The KTSC domain-containing protein poses a problem of mixed chemistry. Its strands and flanking loops set hydrophobic side chains among polar and charged ones, so a binder has to cover the former while leaving the latter with water or hydrogen-bonding partners.

Target sequence: MQTLEINSRNISHVLYQHLLLTVVLRTGERFIYKLIEASTFKDFIDSADRDKFYRSHIEANKKFKRIQLFV

Starting nanobody (VHH): QVQLVESGGGMVQPGGSLRLSCAASGFLLNSALESWVRRAPGKGPEWVSDILVESGETWYADSVKGRFTISRDNAKNTLYLQMNSLKPEDTALYYCARVDFYHYKFDTHWGQGTQVTVSS

The predicted pose of the binder on its target:
Amino acid sequence: MQTLEINSRNISHVLYQHLLLTVVLRTGERFIYKLIEASTFKDFIDSADRDKFYRSHIEANKKFKRIQLFV
Amino acid sequence: QVQLVESGGGMVQPGGSLRLSCAASGFLLNSALESWVRRAPGKGPEWVSDILVESGETWYADSVKGRFTISRDNAKNTLYLQMNSLKPEDTALYYCARVDFYHYKFDTHWGQGTQVTVSS
Repeated sequence: MQTLEINSRNISHVLYQHLLLTVVLRTGERFIYKLIEASTFKDFIDSADRDKFYRSHIEANKKFKRIQLFV
Repeated sequence: QVQLVESGGGMVQPGGSLRLSCAASGFLLNSALESWVRRAPGKGPEWVSDILVESGETWYADSVKGRFTISRDNAKNTLYLQMNSLKPEDTALYYCARVDFYHYKFDTHWGQGTQVTVSS
């Protein structure tokens, strides 16, 4: 399990394991994205603006199945 | 089957303390995230804190940082929330929740909740 505390404008922290990306937002919303390759996760954590990368490359990308936790 | 059972809720005065427990049983993976989530009257769920079971890494919502401490007794598979400096706005039903990570899959589990009431 790889973890990163982001503490950006929108994102608290993320977890990554086995093509699963867990995103915990500062709103308290929690999502798991399936089929996130390790290269995509690396590009995300290495990006200059992680909020923008998340919105444009992960949230907006329909090939990643998203599941909201604790609804 | 995984079961989560919370305990330790009750009534306290503002400024008081409580310690919540969540006993986990069943088939439990080390690759897991355990959480405290609360639901105040008339409100939706609010995330409080996370702990990663294998590493012990912890995270907190801004509203509880410095007042609440999440911890775990790995031998007992019991999750704790130490709540200090309690405020009336901390009044809620507190749930423990657990995500177990498998290869390419995950499962979620909930407790039934324990009530915390902070009132004069």

All structures and changes in binding here are predictions, not measurements. Numbering runs sequentially along each chain, without an antibody scheme. Each candidate carries mutations in the nanobody and is compared with the incumbent, the best design so far, from which it is made.

## Candidate 1: L52M and W59T

The predicted effect of L52M with W59T is strongly unfavorable. In the incumbent's CDR2, L52 touches target M1, while W59 spreads across target T3, E5, H13 and L15. Threonine probably cannot replace that broad ring, but the candidate has no reliable pose in which to check, and methionine may contribute.

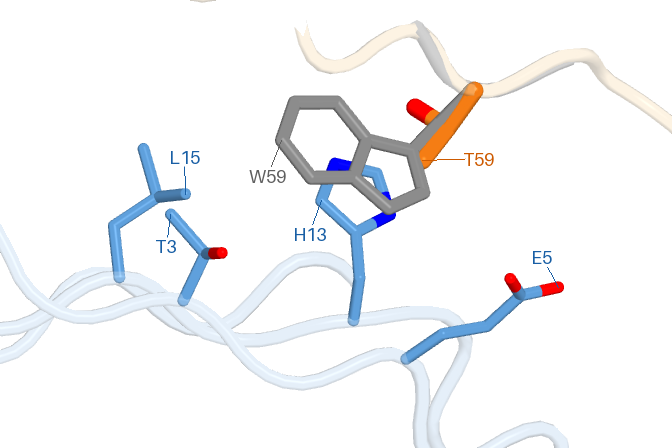
W59T laid onto the earlier pose near target T3, E5, H13 and L15, with the old side chain gray, the new orange and target residues blue. In every panel, a dashed line is a polar contact in that particular model; the discussion ignores those that don't recur across predictions.

## Candidate 2: S31N and T108E

The S31N, T108E form is predicted to outperform the incumbent. In CDR1, asparagine keeps serine's hydrogen bond to target Q17. In CDR3, T108 only grazes target L69, whereas the longer glutamate rests against it and hydrogen-bonds to the target's F70 backbone. That reach may explain the gain, though neither mutation is tested alone. Both carry forward.

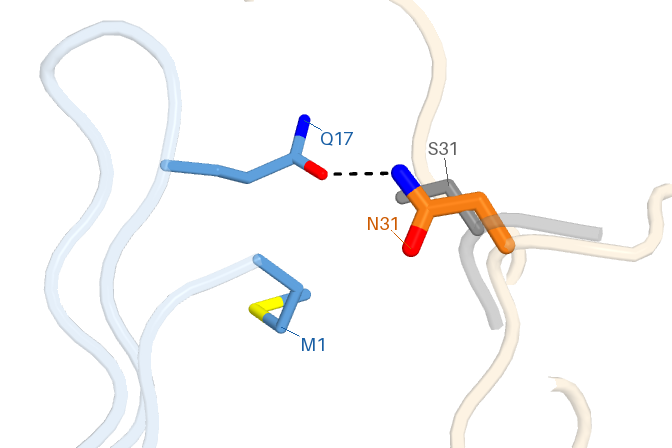
S31N beside target M1 and Q17.

## Candidate 3: N31Y and L33V

With N31Y and L33V in CDR1, predicted binding moves downward. Tyrosine lies against target Q17 without the hydrogen bond that serine and asparagine both supply, while valine still reaches target L15. The missing polar partner is a plausible cause, although the smaller valine could also matter.

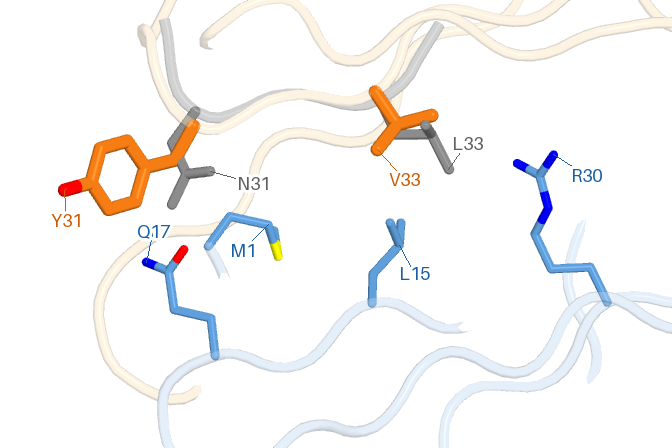
N31Y and L33V near target L15 and Q17.

## Candidate 4: F101L and E108S

Computed affinity after F101L and E108S turns out much lower. In CDR3, F101 spans target M1, Q17, L20 and I32, of which leucine retains only M1. Serine at 108 makes no lasting contact. Shortening both side chains apparently loosens two separate holds.

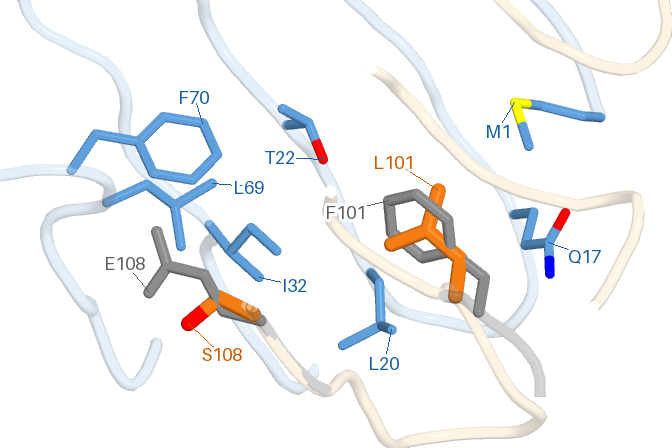
F101L and E108S with target M1, Q17, L20, I32, L69 and F70.

## Candidate 5: F101Y and H103P

F101Y with H103P counts as improved in predicted affinity. Tyrosine keeps the ring against target M1, Q17 and I32 and adds a hydrogen bond to target T22, seemingly suiting this partly polar patch. Proline, lacking an amide hydrogen, exchanges a backbone hydrogen bond to target Q17 for contact with target H18. Either could be responsible, and both join the incumbent.

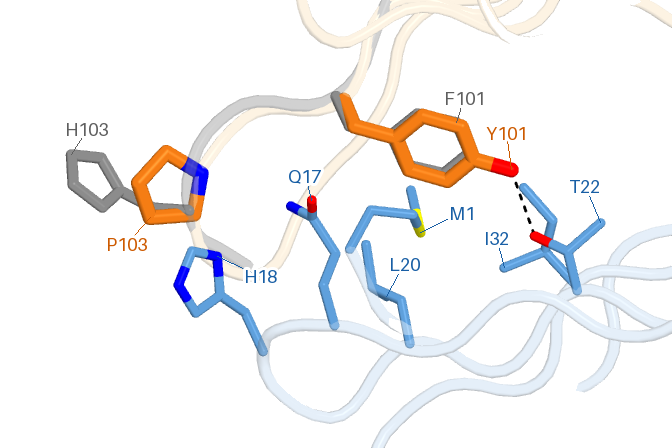
F101Y and H103P among target M1, Q17, H18, T22 and I32.

## Candidate 6: S35T and Y102F

S35T and Y102F together have an unfavorable effect on modelled binding. Threonine in CDR1 preserves the hydrogen bond to target R30 and adds contact with target F70, which framework W110 loses. F102 keeps the backbone hydrogen bond to target Q17. The extra methyl may displace W110, but the contacts do not settle this.

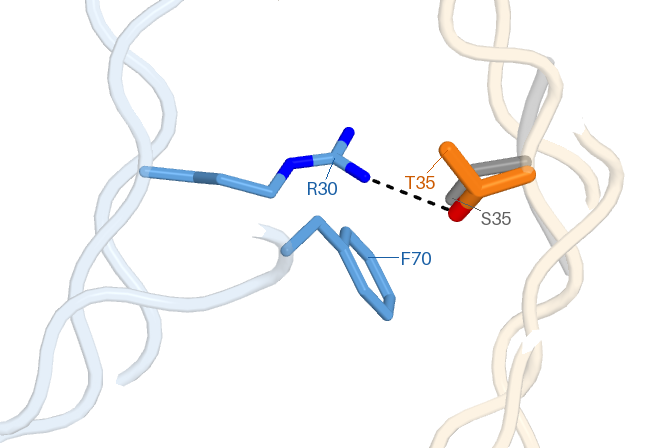
S35T with target R30 and F70.

## Candidate 7: P103V and F106P

The P103V, F106P form is expected to perform far worse than the incumbent. Valine scarcely reaches target H18, where proline had rested. P106 still meets target I32, K34 and I67, but trades target L69 for L20. Losing the aromatic face and moving a proline may both disturb the fit of CDR3.

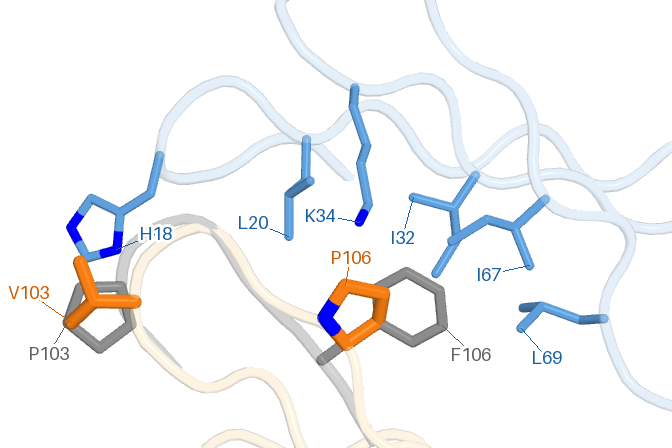
P103V and F106P near target H18, L20, I32, K34, I67 and L69.

## Candidate 8: Y104T

Y104T sends predicted binding sharply downward. The CDR3 tyrosine covers target loop residues H18 and L19, whereas threonine reaches only H18. Binder N31, Y101 and P103 also lose contacts, suggesting that the large ring helps seat the surrounding interface.

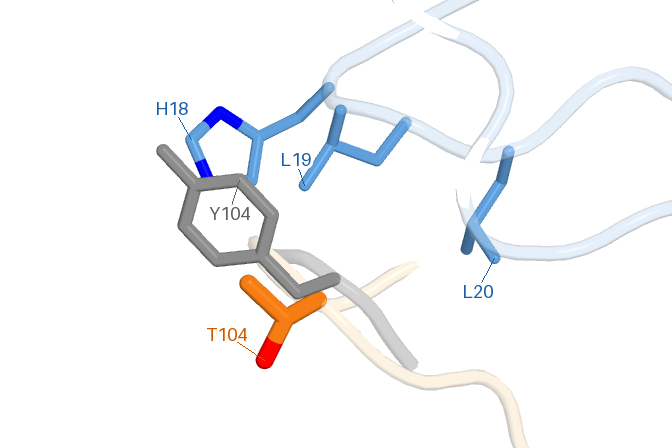
Y104T beside target H18, L19 and L20.

## Candidate 9: L52D and Y102L

Following L52D and Y102L, modelled affinity is much lower. Aspartate gives up leucine's contact with target L15 and hydrogen-bonds to target T3, which binder E57 releases. L102 loses the backbone hydrogen bond to target Q17. A charge beside a hydrophobic patch may be costly, though its share cannot be separated.

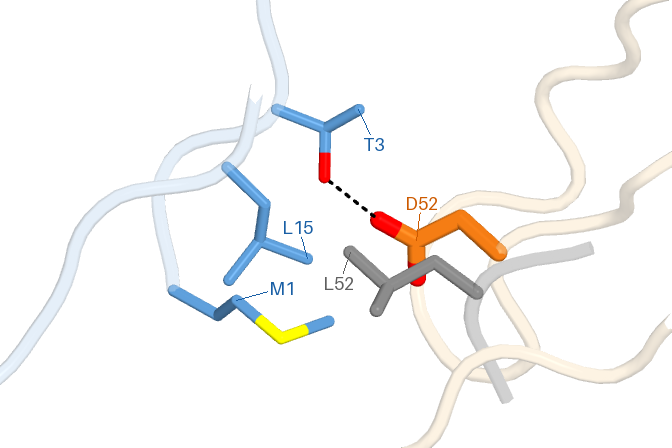
L52D near target M1, T3 and L15.

## Candidate 10: W59Y and Y101W

W59Y with Y101W leaves predicted affinity severely compromised. Y59 retains target H13 but loses target T3 and E5. W101 gains target L15 at the expense of target I32 and the hydrogen bond to T22. Both positions remain aromatic, so ring size and shape appear to matter at one or both.

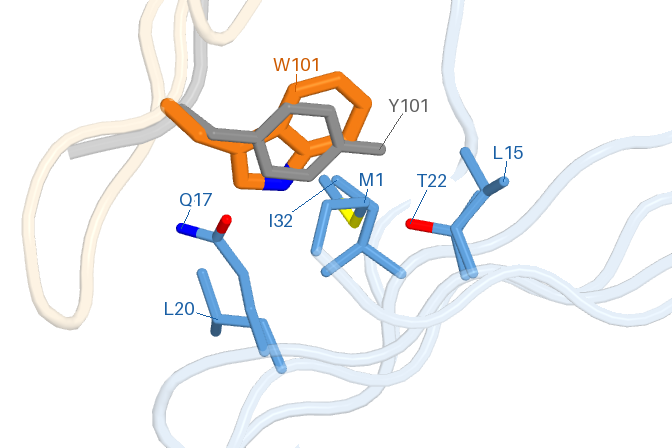
Y101W among target M1, L15, Q17, T22 and I32.

## Candidate 11: Y101N and Y102A

The computed effect of Y101N with Y102A is strongly unfavorable. In the incumbent, Y101 bridges target M1, Q17, T22 and I32, and the Y102 backbone bonds to target Q17. Removing both rings probably strips CDR3 of packing surface, but the new complex is too uncertain for contacts to be assigned.

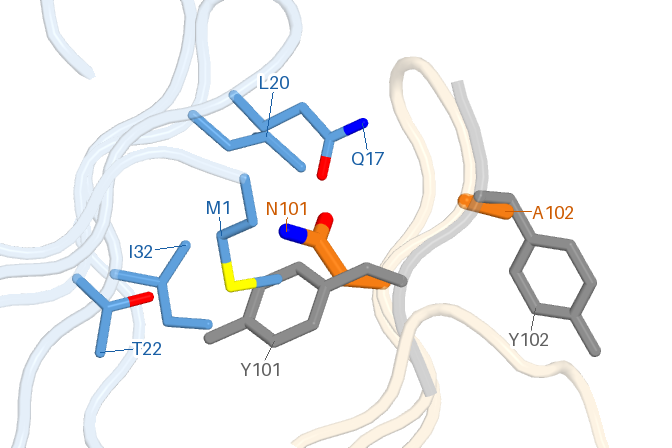
Y101N and Y102A with target M1, Q17, T22 and I32.

## Candidate 12: L52I

The L52I form is predicted to bind less well than the incumbent. Isoleucine keeps target L15 and adds target T3, while binder E57 stops packing against that threonine. Branching closer to the backbone may crowd this part of CDR2, so an added contact need not help.

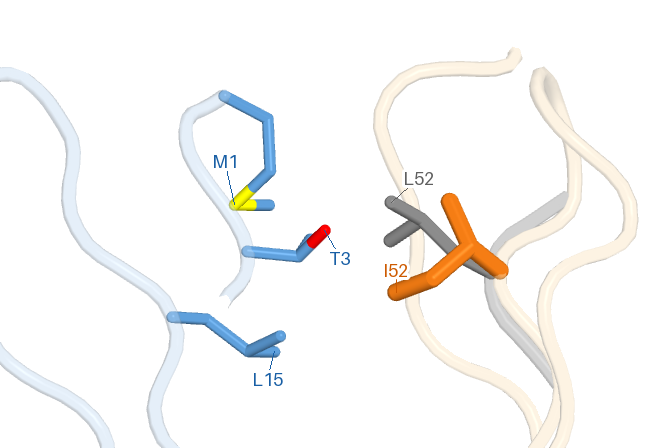
L52I beside target M1, T3 and L15.

## Candidate 13: E57Q and E108F

With E57Q and E108F, expected binding goes down. Glutamine keeps the hydrogen bond to target T3 but loses the packing. Phenylalanine still touches target L69, yet its side chain cannot hydrogen-bond to the target's F70 backbone. Binder W47, V99 and Y101 also shed contacts, so the cost may be distributed.

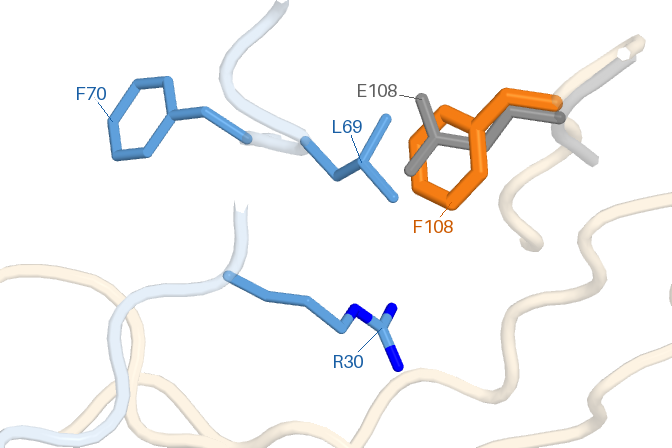
E108F near target R30, L69 and F70.

## Candidate 14: F106L

Predicted affinity after F106L turns out far lower. Phenylalanine lies across target I32, K34, I67 and L69, while leucine holds only I32. This lone mutation suggests that hydrophobicity is insufficient here and that the patch needs the ring's breadth.

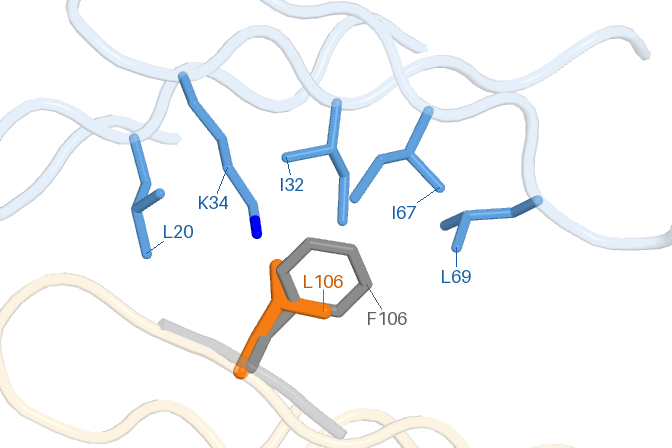
F106L with target I32, K34, I67 and L69.

## Candidate 15: E108N

E108N leaves computed affinity essentially unaltered. Asparagine stays against target L69 without the hydrogen bond to the target's F70 backbone, so that bond appears dispensable. Binder D50 also loses its salt bridge to target R30, with no evident penalty. The incumbent keeps E108.

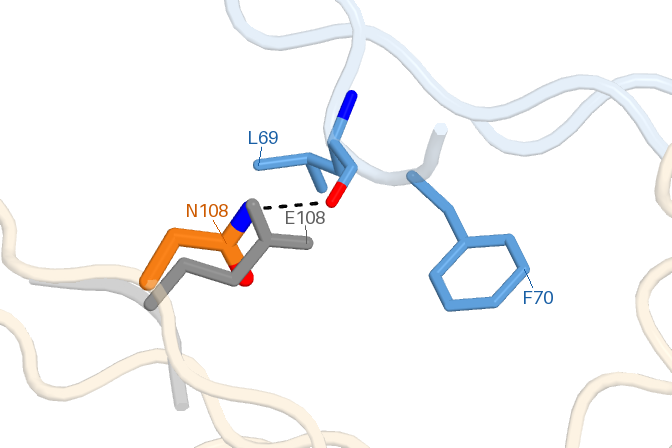
E108N beside target L69 and F70.

## Candidate 16: L52I and Y102R

L52I paired with Y102R is unfavorable for predicted binding. Isoleucine again touches target T3 as binder E57 loses its packing there. R102 lacks the backbone hydrogen bond to target Q17 and merely brushes the surface. Since L52I fares worse by itself, arginine's contribution is unclear.

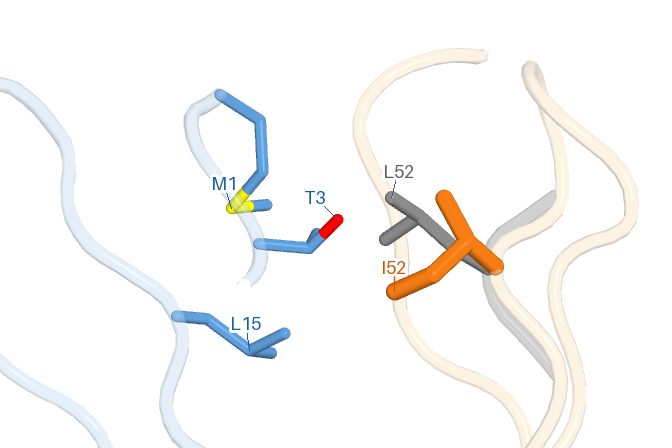
L52I with target M1, T3 and L15.

## Candidate 17: K105D

The K105D form is modelled as binding better than the incumbent. The CDR3 lysine only skims target L20, whereas aspartate forms a salt bridge with target K34. With other contacts unchanged, charge complementarity is the likely explanation, and the mutation is kept.

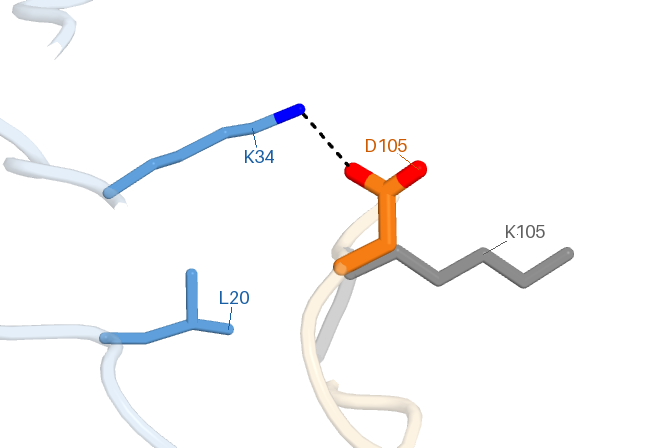
K105D near target L20 and K34.

## What the predictions favor

Candidate 17 is the best overall, and is predicted to bind far better than the start. It carries S31N, F101Y, H103P, K105D and T108E.

Final sequence: QVQLVESGGGMVQPGGSLRLSCAASGFLLNNALESWVRRAPGKGPEWVSDILVESGETWYADSVKGRFTISRDNAKNTLYLQMNSLKPEDTALYYCARVDYYPYDFDEHWGQGTQVTVSS

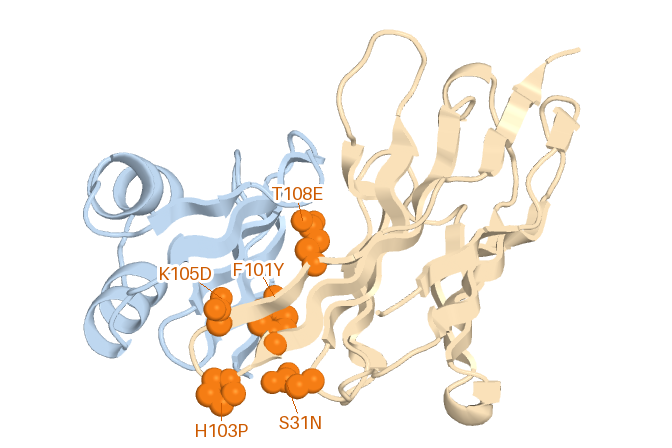
The final complex, with the target pale blue, the binder pale orange and side chains that differ from the start as orange spheres.

The predictions favor broad aromatic side chains, most clearly binder Y104 over target H18 and L19, and binder F106 over the patch around target I32 and I67. Paired mutations also support tryptophan at 59 and tyrosine at 101. The framework contributes too, with W47 on the target's strands and V37, P45, Y95 and W110 around target F70, though these positions are untested.

Around these rings, the favored design places a small hydrogen-bonding residue at 31, leucine at 52 and an acid at 105 facing target K34. Glutamate and asparagine serve about equally at 108. The predictions argue against shrinking the contacting rings or putting isoleucine at 52 and, less certainly, against a charge at 52 or replacing Y102.